Researcher: The target is the molybdopterin synthase sulfur carrier subunit from Planctomycetota: MKTAVKLFALARQLAGQDEIQVDLPPGATVAQLRSAVSEQYPALAELASRSLFAVDANYATDQTPVPPSAVLACIPPVSGG

The starting antibody Fv, numbered sequentially along each chain, is: VH: QVQLQQPGAELVKPGASVKLSCKASGYTFTEYFMNWVKQRPGQGLEWIGNIETYLGLTNYNERFKSKATLTVDTSSSTAYMQLSSLTSDDSAVYYCARVDDDLLAMDYWGQGTLVTVSA VL: EIVMTQAAPSVPVTPGESVSISCRSSKSLSLLPGYNLLYWFLQRPGQSPQLLIYRASKRASGVPDRFSGSGSGTAFTLRISRVEAEDVGVYYCLQDSLGVLTFGAGTKLELK

Predicted starting complex, target first:
Amino acid sequence: MKTAVKLFALARQLAGQDEIQVDLPPGATVAQLRSAVSEQYPALAELASRSLFAVDANYATDQTPVPPSAVLACIPPVSGG
Amino acid sequence: QVQLQQPGAELVKPGASVKLSCKASGYTFTEYFMNWVKQRPGQGLEWIGNIETYLGLTNYNERFKSKATLTVDTSSSTAYMQLSSLTSDDSAVYYCARVDDDLLAMDYWGQGTLVTVSA
Amino acid sequence: EIVMTQAAPSVPVTPGESVSISCRSSKSLSLLPGYNLLYWFLQRPGQSPQLLIYRASKRASGVPDRFSGSGSGTAFTLRISRVEAEDVGVYYCLQDSLGVLTFGAGTKLELK
Repeated sequence: MKTAVKLFALARQLAGQDEIQVDLPPGATVAQLRSAVSEQYPALAELASRSLFAVDANYATDQTPVPPSAVLACIPPVSGG
Repeated sequence: QVQLQQPGAELVKPGASVKLSCKASGYTFTEYFMNWVKQRPGQGLEWIGNIETYLGLTNYNERFKSKATLTVDTSSSTAYMQLSSLTSDDSAVYYCARVDDDLLAMDYWGQGTLVTVSA
Repeated sequence: EIVMTQAAPSVPVTPGESVSISCRSSKSLSLLPGYNLLYWFLQRPGQSPQLLIYRASKRASGVPDRFSGSGSGTAFTLRISRVEAEDVGVYYCLQDSLGVLTFGAGTKLELK
């Protein structure tokens, strides 16, 4: 199942695009999302391990489930200074 | 031309709250974070926190978590900071500064709002 | 919490001299090899801060090439060659680690 993930900052720059499509199994967690981003977009692998993810505009933990039709974002550890 | 418009001054009483505005123009407001920075008279710069302007995600300096609340109104391209329970220690200039999404840096700053807390 | 240290609170200078301003962090600011989240700002009297350097060594647009940044990890330097009168003000380093920003205390550049 293809799931959209909005990219910001360094993640957007490394991927060369504002959004990526990731294959996730039904009932996946953010941990599985992180792994899928790393595997399906190798340019993001190192950064994804250090990034936070947001689910429906809330920061998530690796245990947070990814609902169908969730709004997902990858928030690298760079907010900009 | 990128501009961040802030009111020049606010005079407030101890114990009250104030909501400071930062109106953006000349760029895509929902691009990345907006930062807020405090500077007391004759003192250095102190980071308060920031807000990601598309999703509303916030990060706060621990010292300001109970003092400041950051919000945005994307329809008016305006960021807000509410300061609560004001004391004389809150008297300062408060800047907003936007992050350029490519530089990942605060390349444009508002002119600052002078908040004066006076009985 | 990351501590940013600018050991010199002020540096006197004569126009035409070169100066260096130091900044140290309590933890490494390296996000990726060659990618240090360290910034330099100048605040001239009565003005808002101005970005000078990002990523430790990249000059912001419109910043003269007499300003240069160097360093990595925990130790960083801003060098100003051939100081001009308009360079007076307070120089702040800033770190961005995990979305938490910390300014150094500032170093004031003064004409002697």

Modeller: Every structure and binding outcome here is computed, and none is measured.

Researcher: What do heavy-chain Y54E and light-chain L101P do?

Modeller: Predicted affinity is essentially unchanged, so the starting design stays. Heavy-chain Y54 rests against target K6, which the glutamate only grazes in a shifted pose. The proline keeps the leucine's contact with target G81.

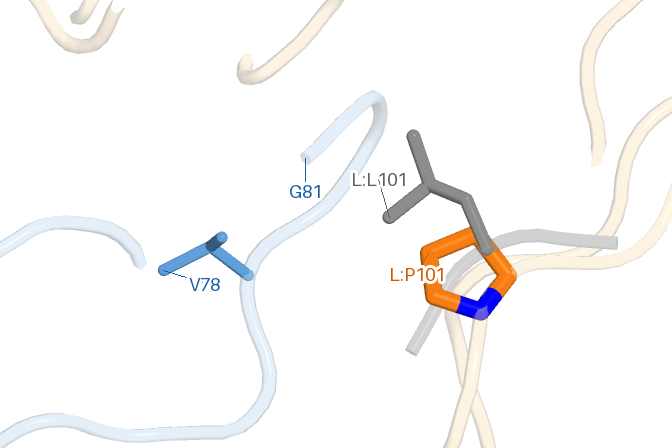
Light-chain L101P near target V78 and G81, with the old binder overlaid on the new pose (old side chain gray, new orange, target blue). The close-ups each come from a single predicted structure, whose polar contacts are dashed; some don't hold up in repeat predictions, and the text doesn't count them.

Researcher: And heavy-chain T58Y with A105W?

Modeller: They are expected to reduce affinity sharply, and no reliable binding mode emerges. The threonine skims target Y59 and the alanine skims target G80 and G81, so either site may lack room for an aromatic ring.

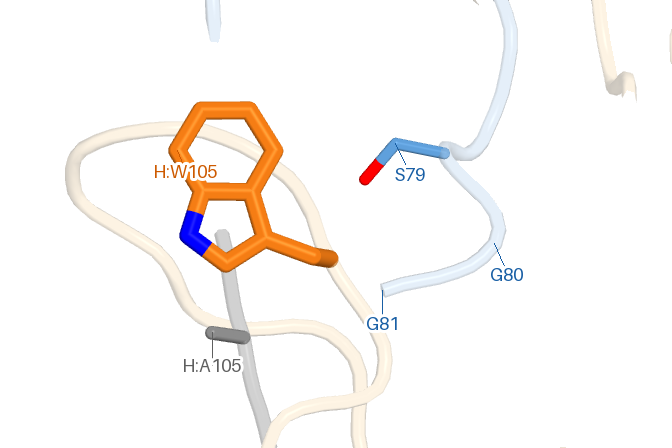
Heavy-chain A105W beside target S79, G80 and G81.

Researcher: What about heavy-chain Y54E with light-chain L29V, K58N and G99T?

Modeller: Predicted affinity increases, making this the current lead. This time heavy-chain E54 forms a salt bridge with target K6. Light-chain T99 brushes target L52, while positions 29 and 58 have no lasting contact. The charge pairing plausibly helps, but Y54E brought no gain earlier, so its companions may matter.

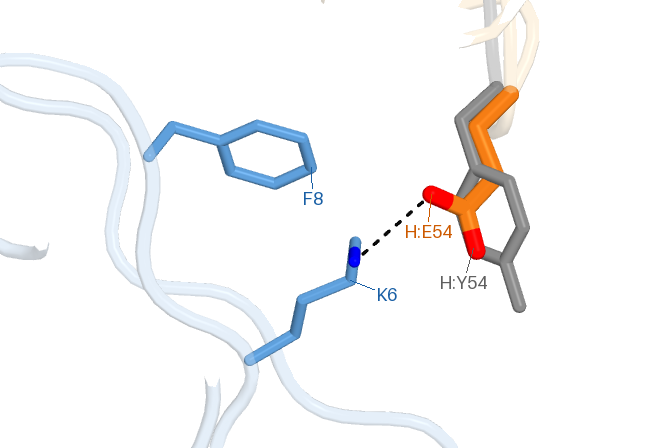
Heavy-chain Y54E with target K6 and F8.

Researcher: Suppose we add heavy-chain L104G and light-chain L32G.

Modeller: That is computed to be strongly unfavorable, with no dependable pose. The heavy-chain leucine lies against target A9 and V78 and makes a backbone hydrogen bond with G81. The light-chain leucine meets target L10 and E46. Glycines probably sacrifice that packing and loosen both loops.

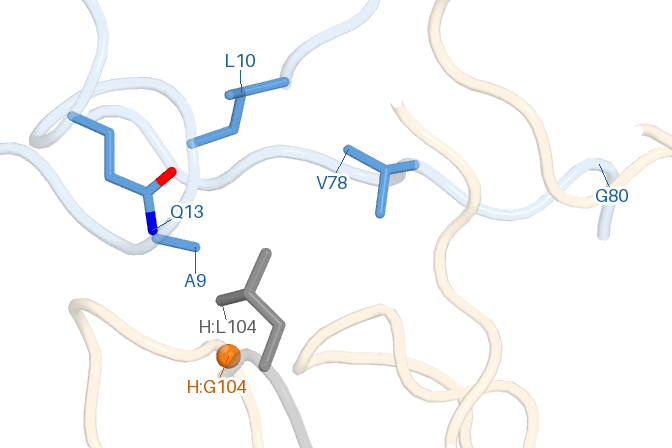
Heavy-chain L104G among target A9, L10, Q13, V78 and G80.

Researcher: How do heavy-chain E31D and Y32R fare?

Modeller: Predicted affinity holds about level, and neither is kept. The tyrosine contacts target F8, A9 and S79 and hydrogen-bonds to the V78 backbone, whereas arginine finds no stable partner. The aspartate sits near the like charge of target D18. New contacts from heavy-chain L104 to target L10 and Q13 may compensate.

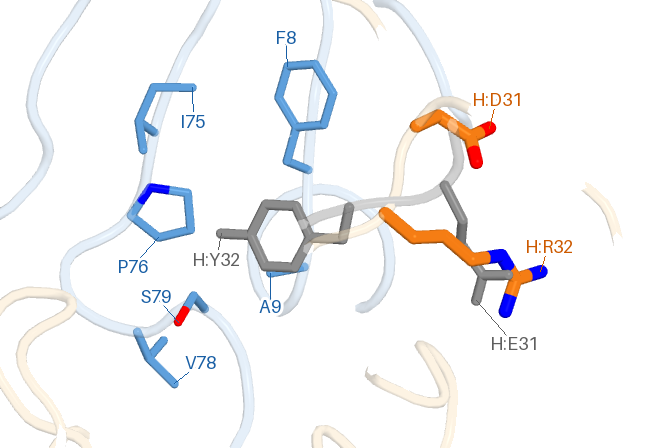
Heavy-chain Y32R and E31D near target F8, A9, V78 and S79.

Researcher: Next, heavy-chain Y32V, D102L and L104V with light-chain L37Y?

Modeller: Predicted affinity decreases steeply, and the pose becomes uncertain. Leucine cannot reproduce the salt bridge from heavy-chain D102 to target R12. The other changes all resize side chains that meet target V78, so no single cause stands out.

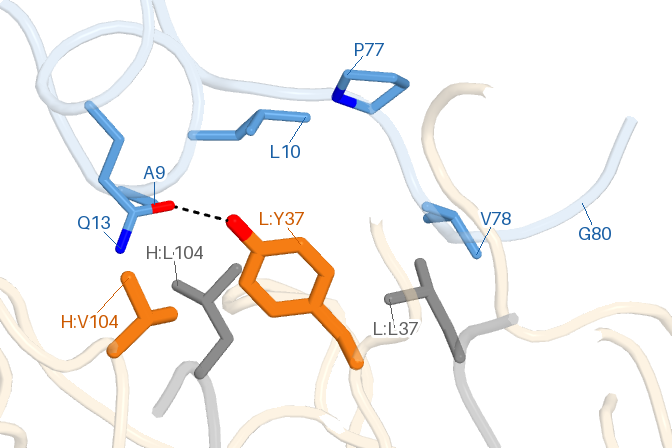
Heavy-chain L104V and light-chain L37Y around target A9, L10 and V78.

Researcher: And heavy-chain E52W with L104N?

Modeller: The pair is expected to reduce affinity greatly, leaving no trustworthy pose. Tryptophan may crowd target F8, where the glutamate fits, and asparagine brings a polar group to nonpolar target A9 and V78. Heavy-chain L104 looks important, though it never changes alone.

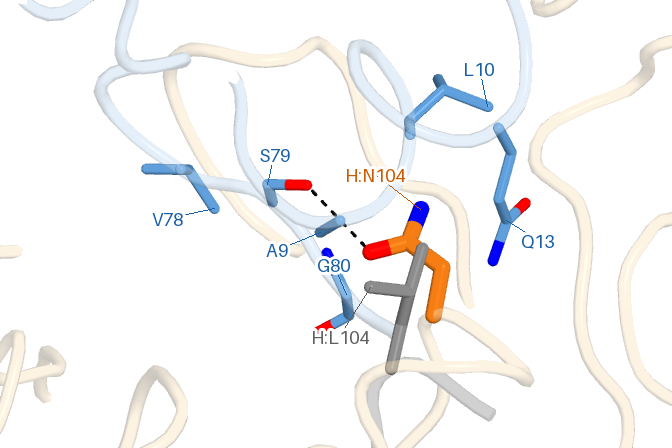
Heavy-chain L104N near target A9, L10, Q13 and V78.

Researcher: What happens with heavy-chain E54R and light-chain L98A?

Modeller: They are computed to be highly unfavorable, without a settled pose. Arginine replaces the salt-bridge partner of target K6 with a positive charge, suggesting repulsion. Alanine also trims a side chain resting on target P77.

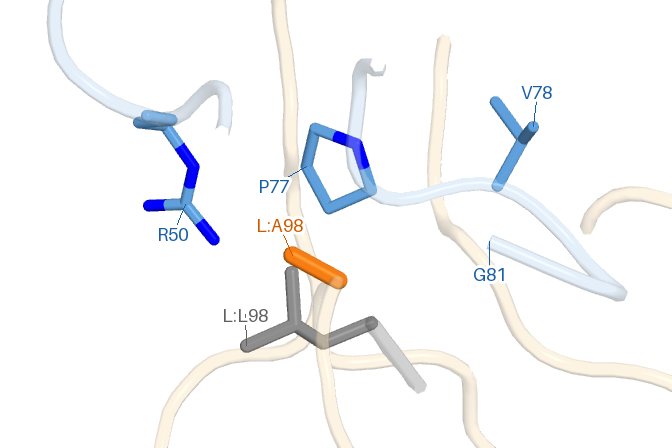
Light-chain L98A with target R50, P77, V78 and G81.

Researcher: Consider heavy-chain Y32R, E54Y and D102T with light-chain Y39F.

Modeller: Predicted affinity decreases markedly, and the complex cannot be placed reliably. The acids pairing with target K6 and R12 both disappear, a plausible cause. Heavy-chain Y32R was tolerated in another combination, and phenylalanine keeps the light-chain ring that meets target G81.

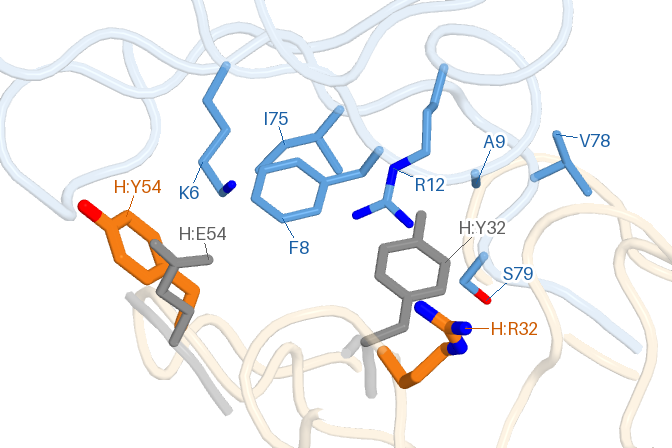
Heavy-chain Y32R and E54Y near target K6, F8, R12 and V78.

Researcher: How about heavy-chain E31D with light-chain L37M?

Modeller: This candidate is expected to enhance affinity and becomes the current lead. The aspartate gives up a faint contact with target F8, while methionine touches target V78 as leucine did. Light-chain D96 trades its contacts with the target's S79 for ones with G81, including a hydrogen bond. Flexible methionine may let the target's tail settle differently, but its effect is not isolated.

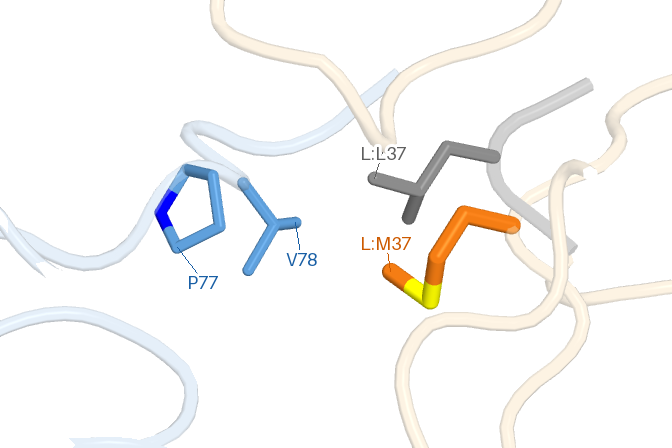
Light-chain L37M beside target P77 and V78.

Researcher: And light-chain S30Q with T99F?

Modeller: Predicted affinity increases, and both carry forward. Phenylalanine keeps the threonine's backbone hydrogen bond to target P77 and adds packing against S51, L52, P76 and P77. Covering this largely nonpolar patch is the likelier benefit, since glutamine loses the serine's glancing contact with target R50 and gains no stable one.

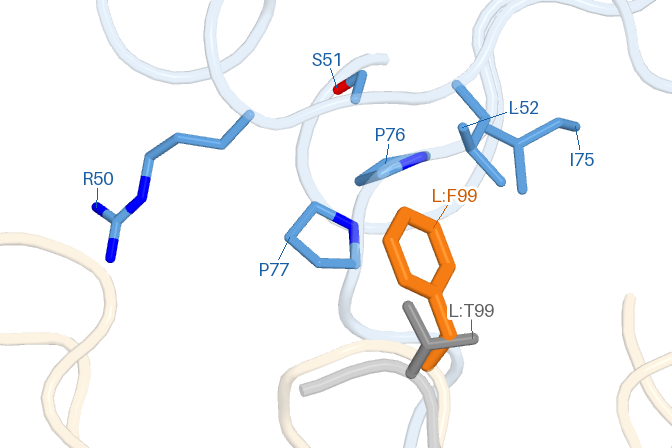
Light-chain T99F with target S51, L52, P76 and P77.

Researcher: What of heavy-chain L57I, D101E and A105V with light-chain Y35H?

Modeller: Together they are computed to be very unfavorable. Isoleucine still reaches target A57 and Y59 but loses the leucine's contacts with A54, N58 and I75. Glutamate keeps the backbone hydrogen bond to target Q13 but loses the R12 salt bridge. Valine makes no lasting contact, and histidine still meets target L10. Branching and length seem to matter even between similar residues.

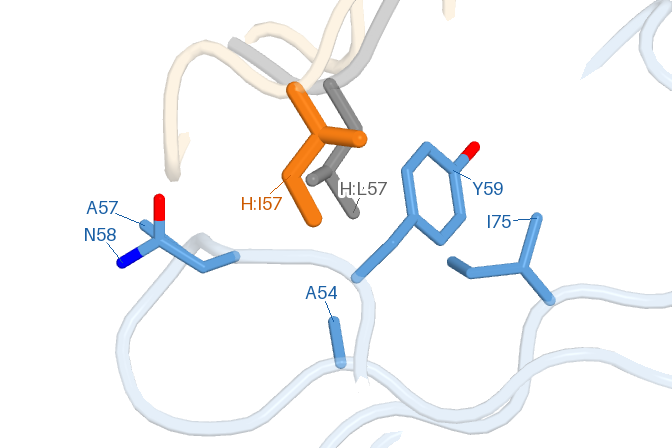
Heavy-chain L57I against target A54, A57, N58, Y59 and I75.

Researcher: Then heavy-chain Y32S and light-chain L98S?

Modeller: These are expected to enhance affinity, and the current lead takes both. By now the tyrosine has no persistent target contact, and neither does its replacement. Light-chain S98 preserves the backbone hydrogen bond to target P77. Elsewhere, the heavy-chain D31 backbone gains a hydrogen bond to target R12, and light-chain D96 regains one to target G81. The benefit may therefore be indirect.

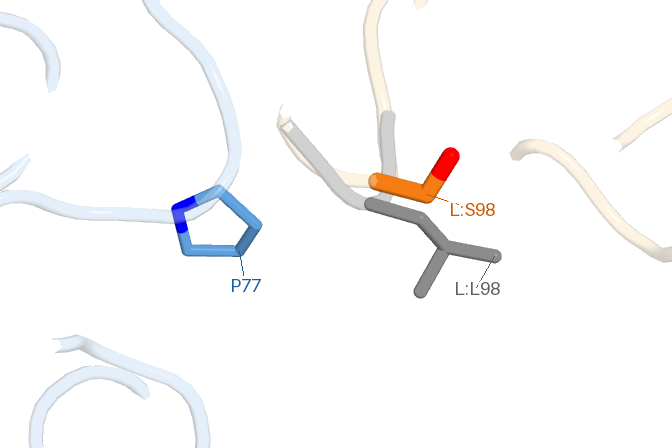
Light-chain L98S beside target P77.

Researcher: What do heavy-chain E52S and N59T give?

Modeller: Predicted affinity decreases, so both are dropped. Serine scarcely reaches target F8, which the glutamate lies against, and threonine loses the asparagine's hydrogen bond to target Y59. Both replacements may be too short.

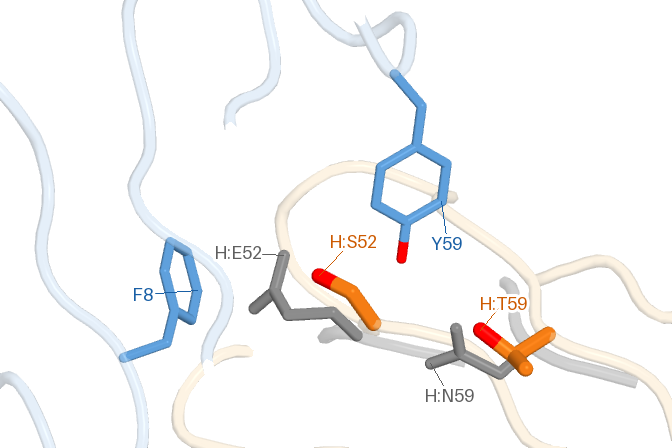
Heavy-chain E52S and N59T with target F8 and Y59.

Researcher: And heavy-chain L55I with M106H?

Modeller: They are expected to reduce affinity substantially. Isoleucine retains contact with target F8. Histidine still touches target G81, replacing the methionine's backbone-to-backbone hydrogen bond with side-chain bonds to G80 and G81, while light-chain D96 loses packing against target G80. These contacts don't clearly explain so large a drop.

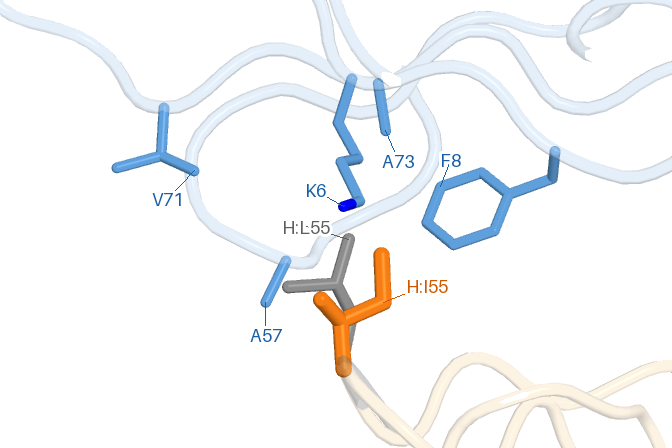
Heavy-chain L55I near target K6, F8, A57, V71 and A73.

Researcher: What about heavy-chain D31F and light-chain L32I?

Modeller: The pair is computed to be roughly neutral and is not kept. Phenylalanine retains the backbone bond to target R12 and adds contact with F8. Isoleucine reaches target L10 and L47 as well as E46. However, heavy-chain E54 loses its salt bridge to target K6, perhaps cancelling the extra packing.

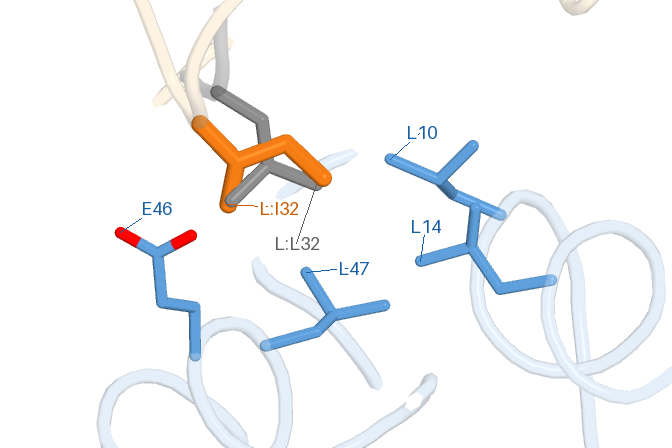
Light-chain L32I among target L10, L14, E46 and L47.

Researcher: Which design is best overall?

Modeller: The candidate that added the two serines. It carries heavy-chain E31D, Y32S and Y54E, and light-chain L29V, S30Q, L37M, K58N, L98S and G99F. Its modelled interface is confident, and its predicted affinity is far above the start. Its sequence is: VH: QVQLQQPGAELVKPGASVKLSCKASGYTFTDSFMNWVKQRPGQGLEWIGNIETELGLTNYNERFKSKATLTVDTSSSTAYMQLSSLTSDDSAVYYCARVDDDLLAMDYWGQGTLVTVSA VL: EIVMTQAAPSVPVTPGESVSISCRSSKSVQLLPGYNMLYWFLQRPGQSPQLLIYRASNRASGVPDRFSGSGSGTAFTLRISRVEAEDVGVYYCLQDSSFVLTFGAGTKLELK

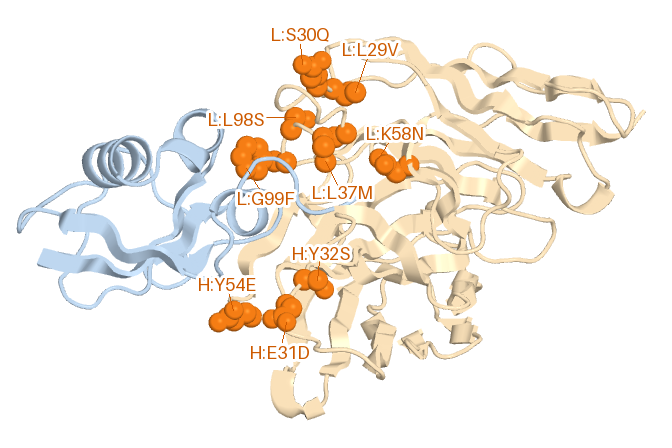
The final complex, target pale blue and binder pale orange, with side chains that differ from the start as orange spheres.

Researcher: So what does this target want from a binder?

Modeller: The predictions favor enclosing its tail, P77 to G81. Heavy-chain L104 and M106 and light-chain S98 and F99 hydrogen-bond to it through their backbones, joined by the heavy-chain N50 and light-chain D96 side chains. Light-chain M37 and Y39 supply packing.

Around the tail, they favor an aromatic at light-chain 99 over target L52 and P76, leucine at heavy-chain 57 against target A54 and I75, and leucine at heavy-chain 104 against target A9 and L10. Acids suit heavy-chain 54 and 101, facing target K6 and R12. Heavy-chain E52 and N59 provide the reach to target F8 and Y59, while serine suffices at heavy-chain 32 and light-chain 98.

They disfavor a positive charge facing target K6, shrinking heavy-chain L104, enlarging heavy-chain A105 and putting histidine at heavy-chain 106. Every change came with others, so these individual preferences remain inferences.